Q: How does an antibody grip a site made mostly of loops, where aromatic rings sit among charged side chains? The target is a DUF4326 domain-containing protein from leotiomyceta.

Target sequence: MSVVNWKTSPFEVYIGRHVPDGPSNVAPEACIYGNPFVLNDVDDPVERAQVIGAYEKWLLSPEQRGLVERAKRELPGKVLGCWCKPKNCHGDVLLRVAMESDETTEKKRVEMGVV

Starting antibody Fv: VH: EVKLHQSGAELVNPGASVKISCKAPGYTSLKYPMEWVKQRPGHGLEWIGEILAAHNIINYNEKFKDKATFTADTSSNTAYMQLSSLTSDDSAVYYCAKLPEMYWGQGTTVTVSS VL: DIELTQSPSSMYASLGERVTITCKASQDAAGLLNWFQQKPGKSPKTLIYHADNLADGVPSRFSGSGSGQDYSLIISSLEFEDMGIYYCLQIDKDPDTFGGGTKLELK

Structure prediction before any mutation:
């Protein structure tokens, strides 16, 4: 199971965001795993880490419990396609959460103060 | 060694549309992006956009968003670009190119009569 | 948009000479930089993809290097058939962008 750049490698599940009115035509329903936190400087590794951390807190919040359940059901064994590789991205968080147990995920929620 | 085959040259009137095809060989699926590029004498190369048909991902250069439309037929391994409302500025050679190695098609010359 | 600046814009070189062409990106291109050659009246031919991968069927005298903002195409020993225009292209950030080209002529 891995995260790849969609331009360089075949993948099974798209994990980028929907950009309405942008040059992209990816449907919203194909973008459910997208990072809602916008990276203003794609070349800033500090901002990149902060945006990825924000994604993790968002993903583990109570509002995303259904999305996490879906991820644990659907993503194990899959290749995930994003824009960001070889740089770190939210796909790394998504992959880890999808592969860990429900118990581990719930412990993380408590530790992060989102529950 | 991937050989992309594009449709033949077009001579068209202003205001018309053309549809250019780009066929990949059968052993090469459209699981990789197909890039579309415009080349005019004196204007260099311009990226029009890209399509990854297997996932319905389509990106346009903002300059061409209202000019170009990408489609594909995955059963025939063929990508298409339609150019609309043609003007003399659209006279160019148009290429498709398949990632990751970026194998280029032979080019399609579009000439818009003045 | 990432601007690609190629150097030199044109050059003369002798058969057997080592040739280096550079491409500087205005932003980090993450190694997603391609080099291609175009001869007059012909379609482009990719030489190097993703900074340093030799495309299938391309002679081993061609190589690429670089990362971040700085990339180079190297021809270790120039041959007659290497005349043409060389371009860099980045595919890391939309829109994909091209360098201005380097015209390589034999002395």
């Amino acid at each position: 199971m891995s995260v790849v750049n969609w331009k360089t490698s075949p993948f099974e599940v798209y994990i980028g965001r929907h950009v309405p009115d942008g040059p992209s035509n990816v449907a919203p329903e194909a973008c459910i795993y997208g990072n809602p936190f916008v990276l203003n400087d794609v070349d800033d590794p500090v901002e990149r880490a902060q945006v990825i951390g924000a994604y993790e807190k968002w993903l583990l919040s109570p509002e995303q419990r259904g999305l996490v359940e879906r991820a644990k059901r659907e993503l194990p064994g899959k290749v995930l396609g994003c824009w960001c590789k070889p740089k770190n991205c939210h796909g790394d968080v998504l992959l880890r959460v999808a592969m860990e147990s429900d118990e581990t995920t719930e412990k993380k929620r408590v530790e992060m103060g989102v529950v | 060694e991937v050989k992309l085959h594009q449709s033949g040259a077009e001579l068209v009137n202003p205001g018309a549309s053309v549809k250019i095809s780009c066929k990949a060989p059968g052993y090469t699926s459209l699981k990789y992006p197909m890039e579309w590029v415009k080349q005019r004498p004196g204007h260099g190369l311009e990226w029009i956009g890209e399509i990854l048909a297997a996932h319905n991902i389509i990106n346009y250069n903002e300059k061409f968003k209202d000019k170009a439309t990408f489609t594909a037929d995955t059963s025939s391994n063929t990508a298409y670009m339609q150019l609309s409302s043609l003007t003399s500025d659209d006279s160019a050679v148009y290429y498709c190119a398949k990632l990751p190695e970026m194998y280029w098609g032979q080019g399609t010359t579009v000439t818009v009569s003045s | 948009d990432i601007e690609l600046t190629q150097s030199p814009s044109s050059m003369y070189a002798s058969l057997g000479e080592r040739v280096t062409i550079t491409c500087k990106a205005s932003q980090d291109a993450a190694g997603l930089l391609n080099w291609f050659q175009q001869k007059p009246g012909k379609s482009p031919k990719t030489l190097i993809y993703h900074a340093d991968n030799l495309a299938d069927g391309v002679p081993s005298r061609f190589s690429g290097s670089g990362s971040g903002q700085d990339y180079s195409l190297i021809i270790s020993s120039l041959e007659f058939e290497d005349m043409g225009i060389y371009y860099c292209l980045q595919i890391d950030k939309d829109p994909d962008t091209f360098g201005g080209g380097t015209k390589l002529e034999l002395k």

A: It has to cover the rings while leaving each charge either a partner or access to water. Every structure and binding effect here is predicted by computation, not measured at the bench. Numbering is sequential along each chain, and antibody residues are marked heavy or light.

Q: What does heavy Y to L at position 32 do? This CDR-H1 tyrosine rests against target S9 and P10.

A: The mutant is predicted to bind about as well, so the starting design remains the baseline. Leucine reaches the same residues, suggesting that the ring is dispensable.

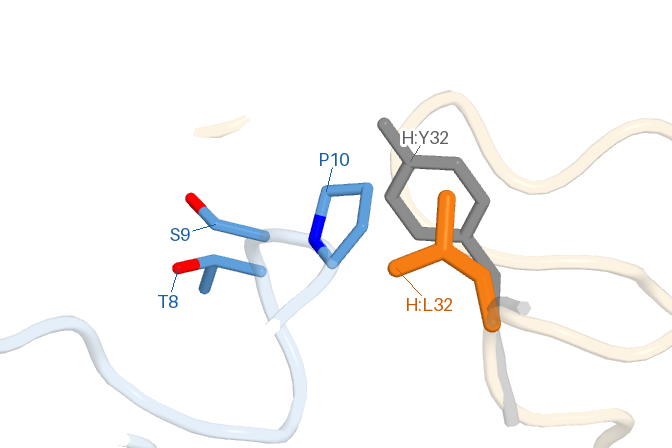
Heavy Y to L at position 32 is shown near target T8, S9 and P10, with the old side chain gray, the new one orange and target residues blue. Throughout, dashed lines are the polar contacts of just the one model drawn; the text goes by what most predictions agree on, which may be fewer bonds.

Q: What about heavy L to D at position 52 with light I to M at position 91? The CDR-H2 leucine lies against target W6 and F11, and the CDR-L3 isoleucine's backbone hydrogen-bonds to target K7.

A: This pair is predicted to bind far worse and is dropped. No reliable binding arrangement emerges. Burying a charge against aromatic rings is a plausible cost, but neither substitution can be blamed individually.

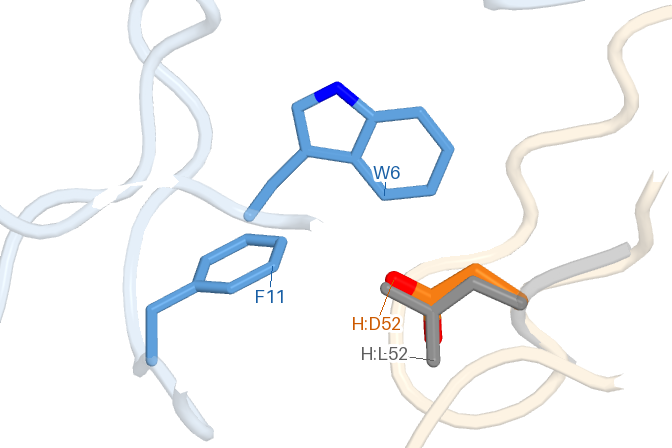
Heavy L to D at position 52 is overlaid on the baseline pose beside target W6 and F11.

Q: And heavy L to I at position 99 with light D to Y at position 96? The CDR-H3 leucine touches target K7, and the CDR-L3 aspartate forms a salt bridge with it.

A: Predicted binding is far worse, so the baseline stands. The mutant cannot be placed with confidence. Removing a charge partner of the lysine may matter, though the isoleucine could also contribute.

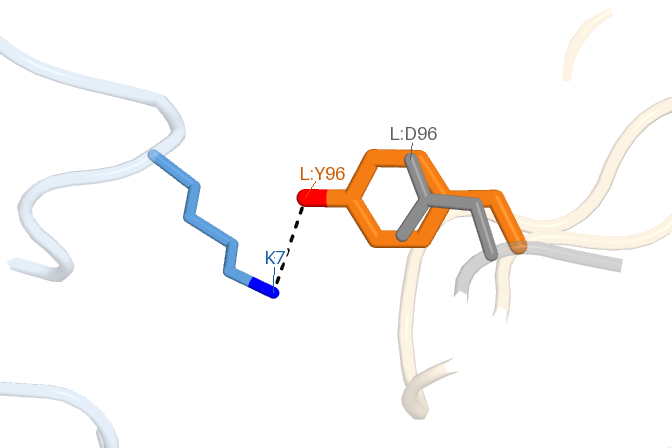
Light D to Y at position 96 appears beside target K7.

Q: What if that same salt-bridging aspartate changes alone, with light D to K at position 96?

A: The mutant is predicted to bind far worse and is discarded. Its placement is uncertain, but lysine would probably repel target K7. Both mutants lacking this aspartate fare badly, which suggests its negative charge is important.

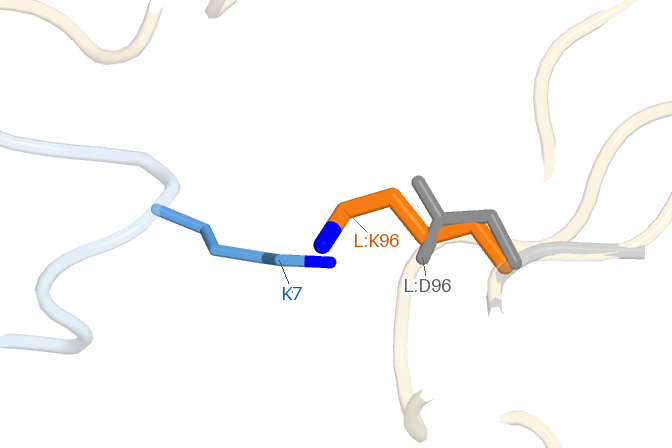
Light D to K at position 96 is overlaid on the baseline pose beside target K7.

Q: How does heavy N to R at position 56 fare? This CDR-H2 asparagine only grazes target N25 and V26.

A: The prediction hardly moves, and asparagine stays. Arginine merely brushes target N25, apparently finding no partner for its charge.

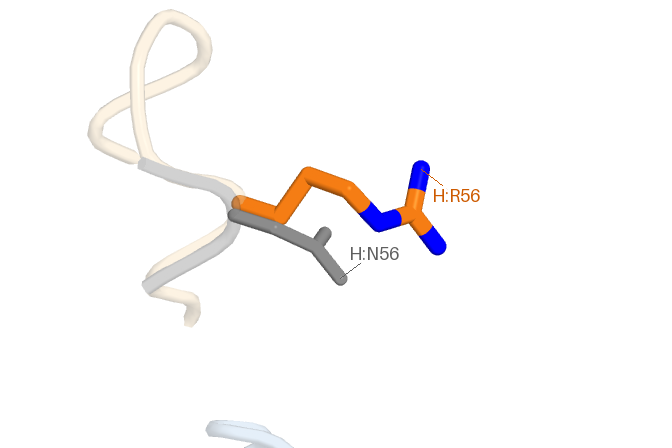
Heavy N to R at position 56 is shown with no target residue near enough to draw.

Q: Heavy E35 in CDR-H1 has only a glancing contact with target K7. What follows from E to Q at position 35?

A: Binding is predicted to be similar, leaving the baseline in place. Glutamine makes no lasting target contact, so this charge seems to contribute little.

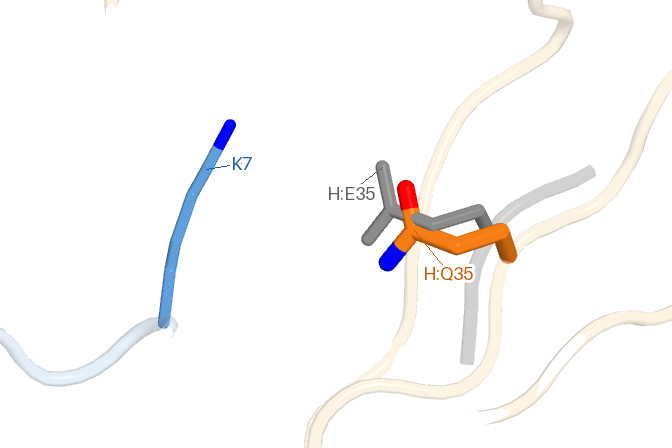
Heavy E to Q at position 35 appears with target K7.

Q: What about heavy I to V at position 58, where the CDR-H2 backbone hydrogen-bonds to the backbone of target N25?

A: It is predicted to bind about equally and is not kept. Valine preserves that bond and adds contact with target N25, while other interactions fade, including the hydrogen bond from heavy N59 to target S24. A backbone interaction can plausibly tolerate a shorter side chain.

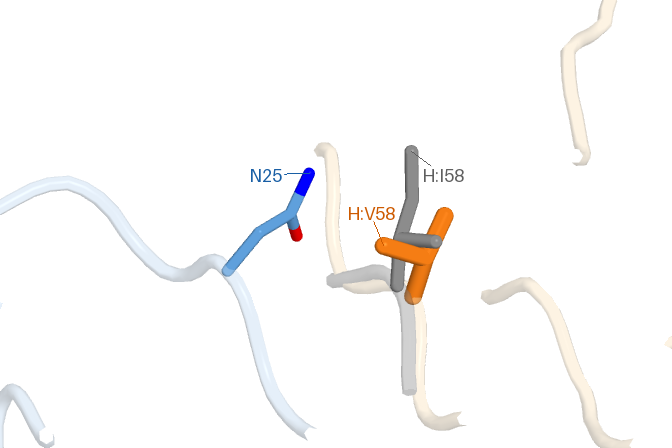
Heavy I to V at position 58 is drawn beside target N25.

Q: Light D94 in CDR-L3 forms a salt bridge with target K7 and touches target W83. What does D to P at position 94 do?

A: Predicted binding is essentially unchanged, as is the baseline. Proline still meets target W83 but gives up the salt bridge, which therefore looks expendable.

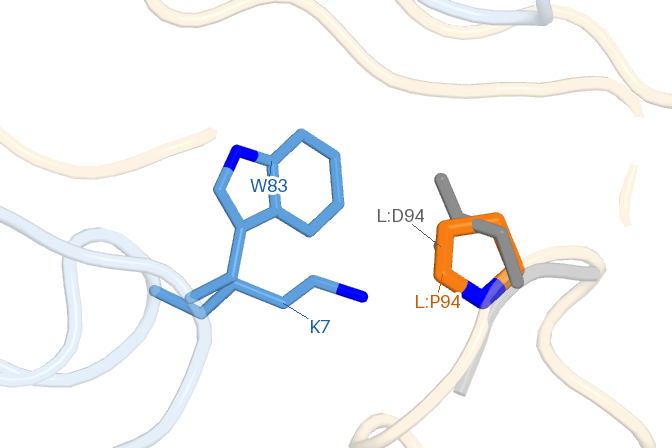
Light D to P at position 94 is shown with target K7 and W83.

Q: Suppose light D to P at position 94 comes with heavy L to N at position 30, a CDR-H1 site without persistent target contact?

A: Together they are predicted to bind much like the baseline, and neither is retained. The asparagine also stays unengaged, and proline again lies against target W83.

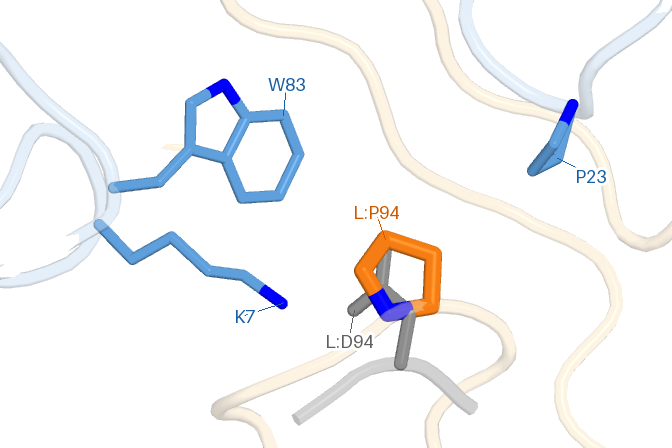
Light D to P at position 94 appears with target K7, P23 and W83.

Q: And light L to Q at position 32, where the CDR-L1 leucine sits against target T8?

A: No real change in binding is predicted, so leucine remains. Glutamine only skims target T8, and light A30 loses contact with target P86. The contacts do not explain why these losses are tolerated.

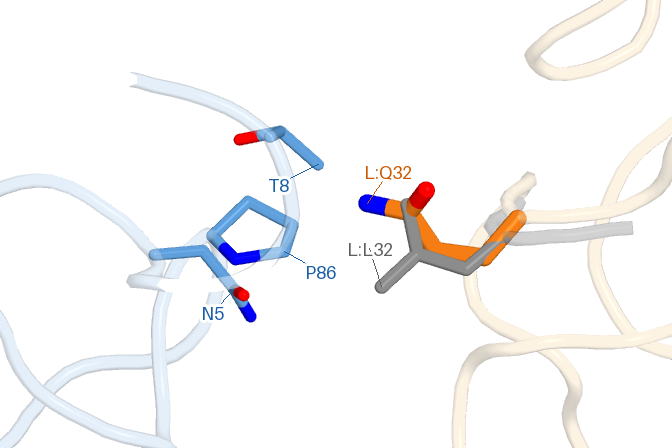
Light L to Q at position 32 is drawn near target N5, T8 and P86.

Q: Light D92 in CDR-L3 has no consistent contact with the target. What happens with D to W at position 92?

A: The mutant is predicted to bind better and becomes the baseline. Tryptophan lies against target C84, P86 and K87. Its broad ring probably helps by covering nonpolar surface that aspartate leaves unused.

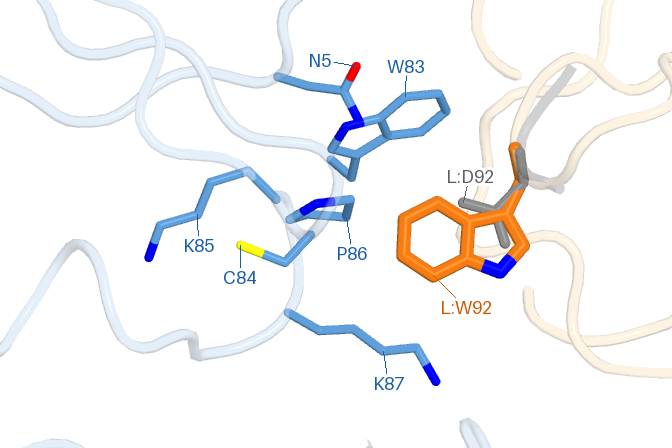
Light D to W at position 92 is shown with target N5, W83, C84, K85, P86 and K87.

Q: On this baseline, light D94 still pairs with target K7. What about D to Y at position 94?

A: That mutant is predicted to bind worse, so aspartate stays. Tyrosine makes only faint contact with target W6 and K7. Since proline loses the salt bridge harmlessly on the earlier baseline, poor accommodation of the bulky ring may be the cause.

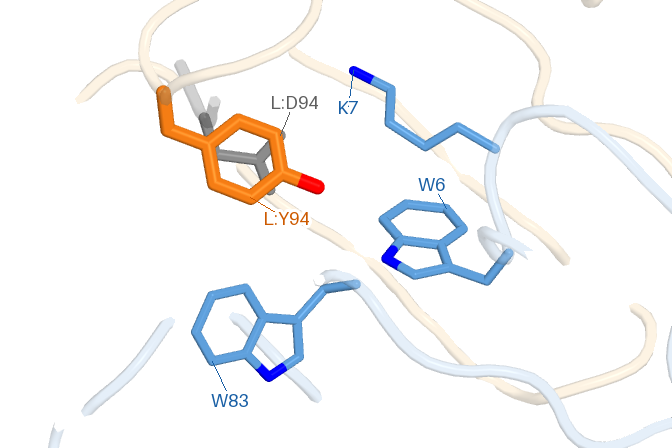
Light D to Y at position 94 appears near target W6, K7 and W83.

Q: What comes of heavy Y to S at position 32 with heavy I to L at position 57? The tyrosine now touches target P10, and the CDR-H2 isoleucine meets target W6, Y14 and V26.

A: The prediction is roughly level, and neither carries forward. Serine loses steady contact, while leucine keeps the isoleucine's partners, as might be expected of a similar hydrophobic side chain.

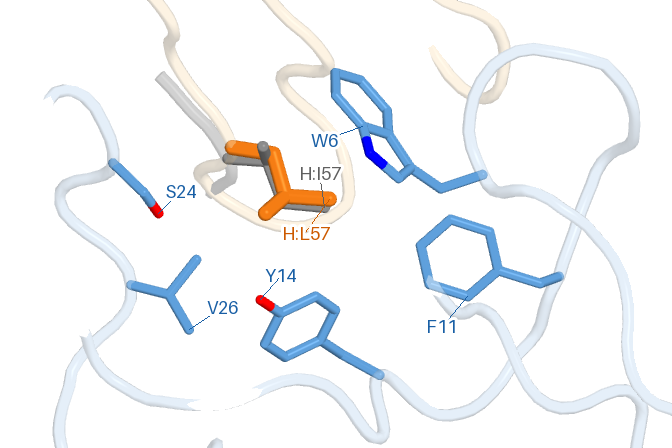
Heavy I to L at position 57 is drawn among target W6, F11, Y14, S24 and V26.

Q: Heavy E50 in CDR-H2 rests on target W6 and forms a salt bridge with target K7. What does E to T at position 50 do?

A: Better binding is predicted, and threonine joins the baseline. It keeps the contact with target W6 without the salt bridge, while heavy N59 gains contact with target W6 and W83. A small neutral residue may cost less to bury beside the ring, especially with light D96 available to pair with the lysine.

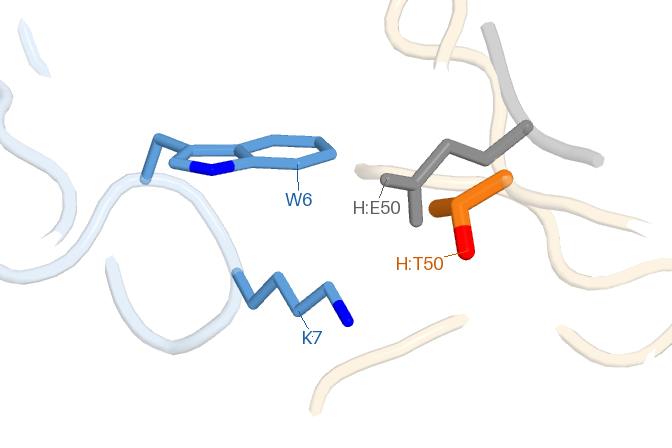
Heavy E to T at position 50 is shown beside target W6 and K7.

Q: How about light Q to R at position 27 with light K to G at position 93? The CDR-L1 glutamine scarcely reaches target D43, and the CDR-L3 lysine leans on target V42.

A: The pair is predicted to bind better, and both are kept. Arginine forms a salt bridge with target D43, glycine makes no stable contact, and heavy N56 gains a backbone hydrogen bond with target N25. The new charge pair or a more flexible loop could help, but their effects cannot be separated.

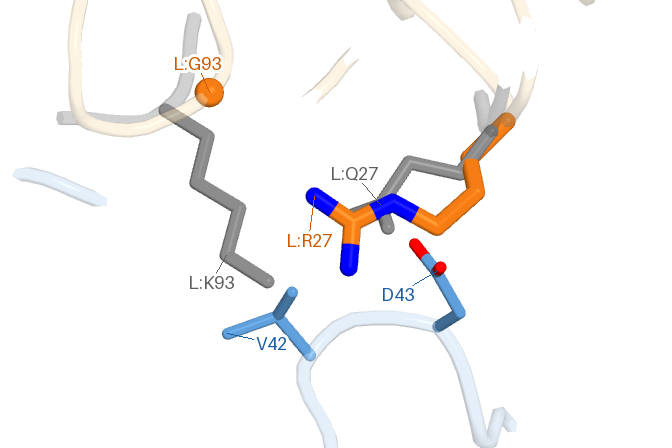
Light Q to R at position 27 and light K to G at position 93 appear with target V42 and D43.

Q: Which design is best overall?

A: The one carrying heavy T50 with light R27, W92 and G93. It is predicted to bind far better than the start, with a confidently modelled interface.

Final antibody Fv: VH: EVKLHQSGAELVNPGASVKISCKAPGYTSLKYPMEWVKQRPGHGLEWIGTILAAHNIINYNEKFKDKATFTADTSSNTAYMQLSSLTSDDSAVYYCAKLPEMYWGQGTTVTVSS VL: DIELTQSPSSMYASLGERVTITCKASRDAAGLLNWFQQKPGKSPKTLIYHADNLADGVPSRFSGSGSGQDYSLIISSLEFEDMGIYYCLQIWGDPDTFGGGTKLELK

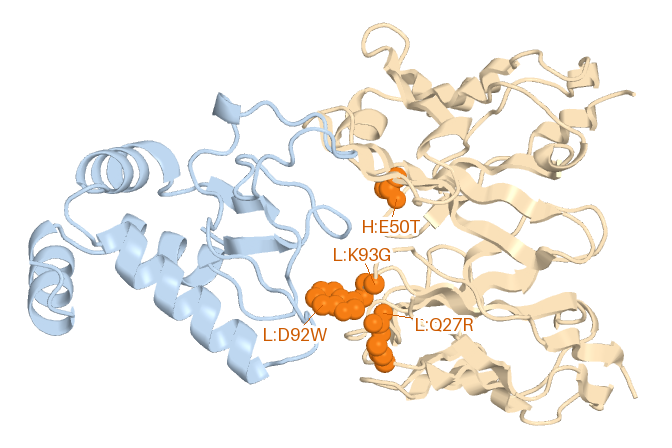
The whole final complex shows the target in pale blue, the binder in pale orange and side chains that differ from the start as orange spheres.

Q: What does this target want from a binder?

A: The predictions favor nonpolar cover around target W6, supplied by heavy P33, L52 and I57, with a small neutral residue at heavy position 50 and CDR-H2 backbone bonds to target S24 through V26. They favor an acid at light position 96 for target K7, and a large aromatic at light position 92 over target C84, P86 and K87. Light R27 and D28 complement target D43 and K87, though the arginine's benefit is seen only alongside light G93.

They argue against replacing light D96, putting tyrosine at light position 94, or combining an acid at heavy position 52 with methionine at light position 91. Each salt bridge needs judging separately, since acids contacting the same lysine can be important, dispensable or better replaced.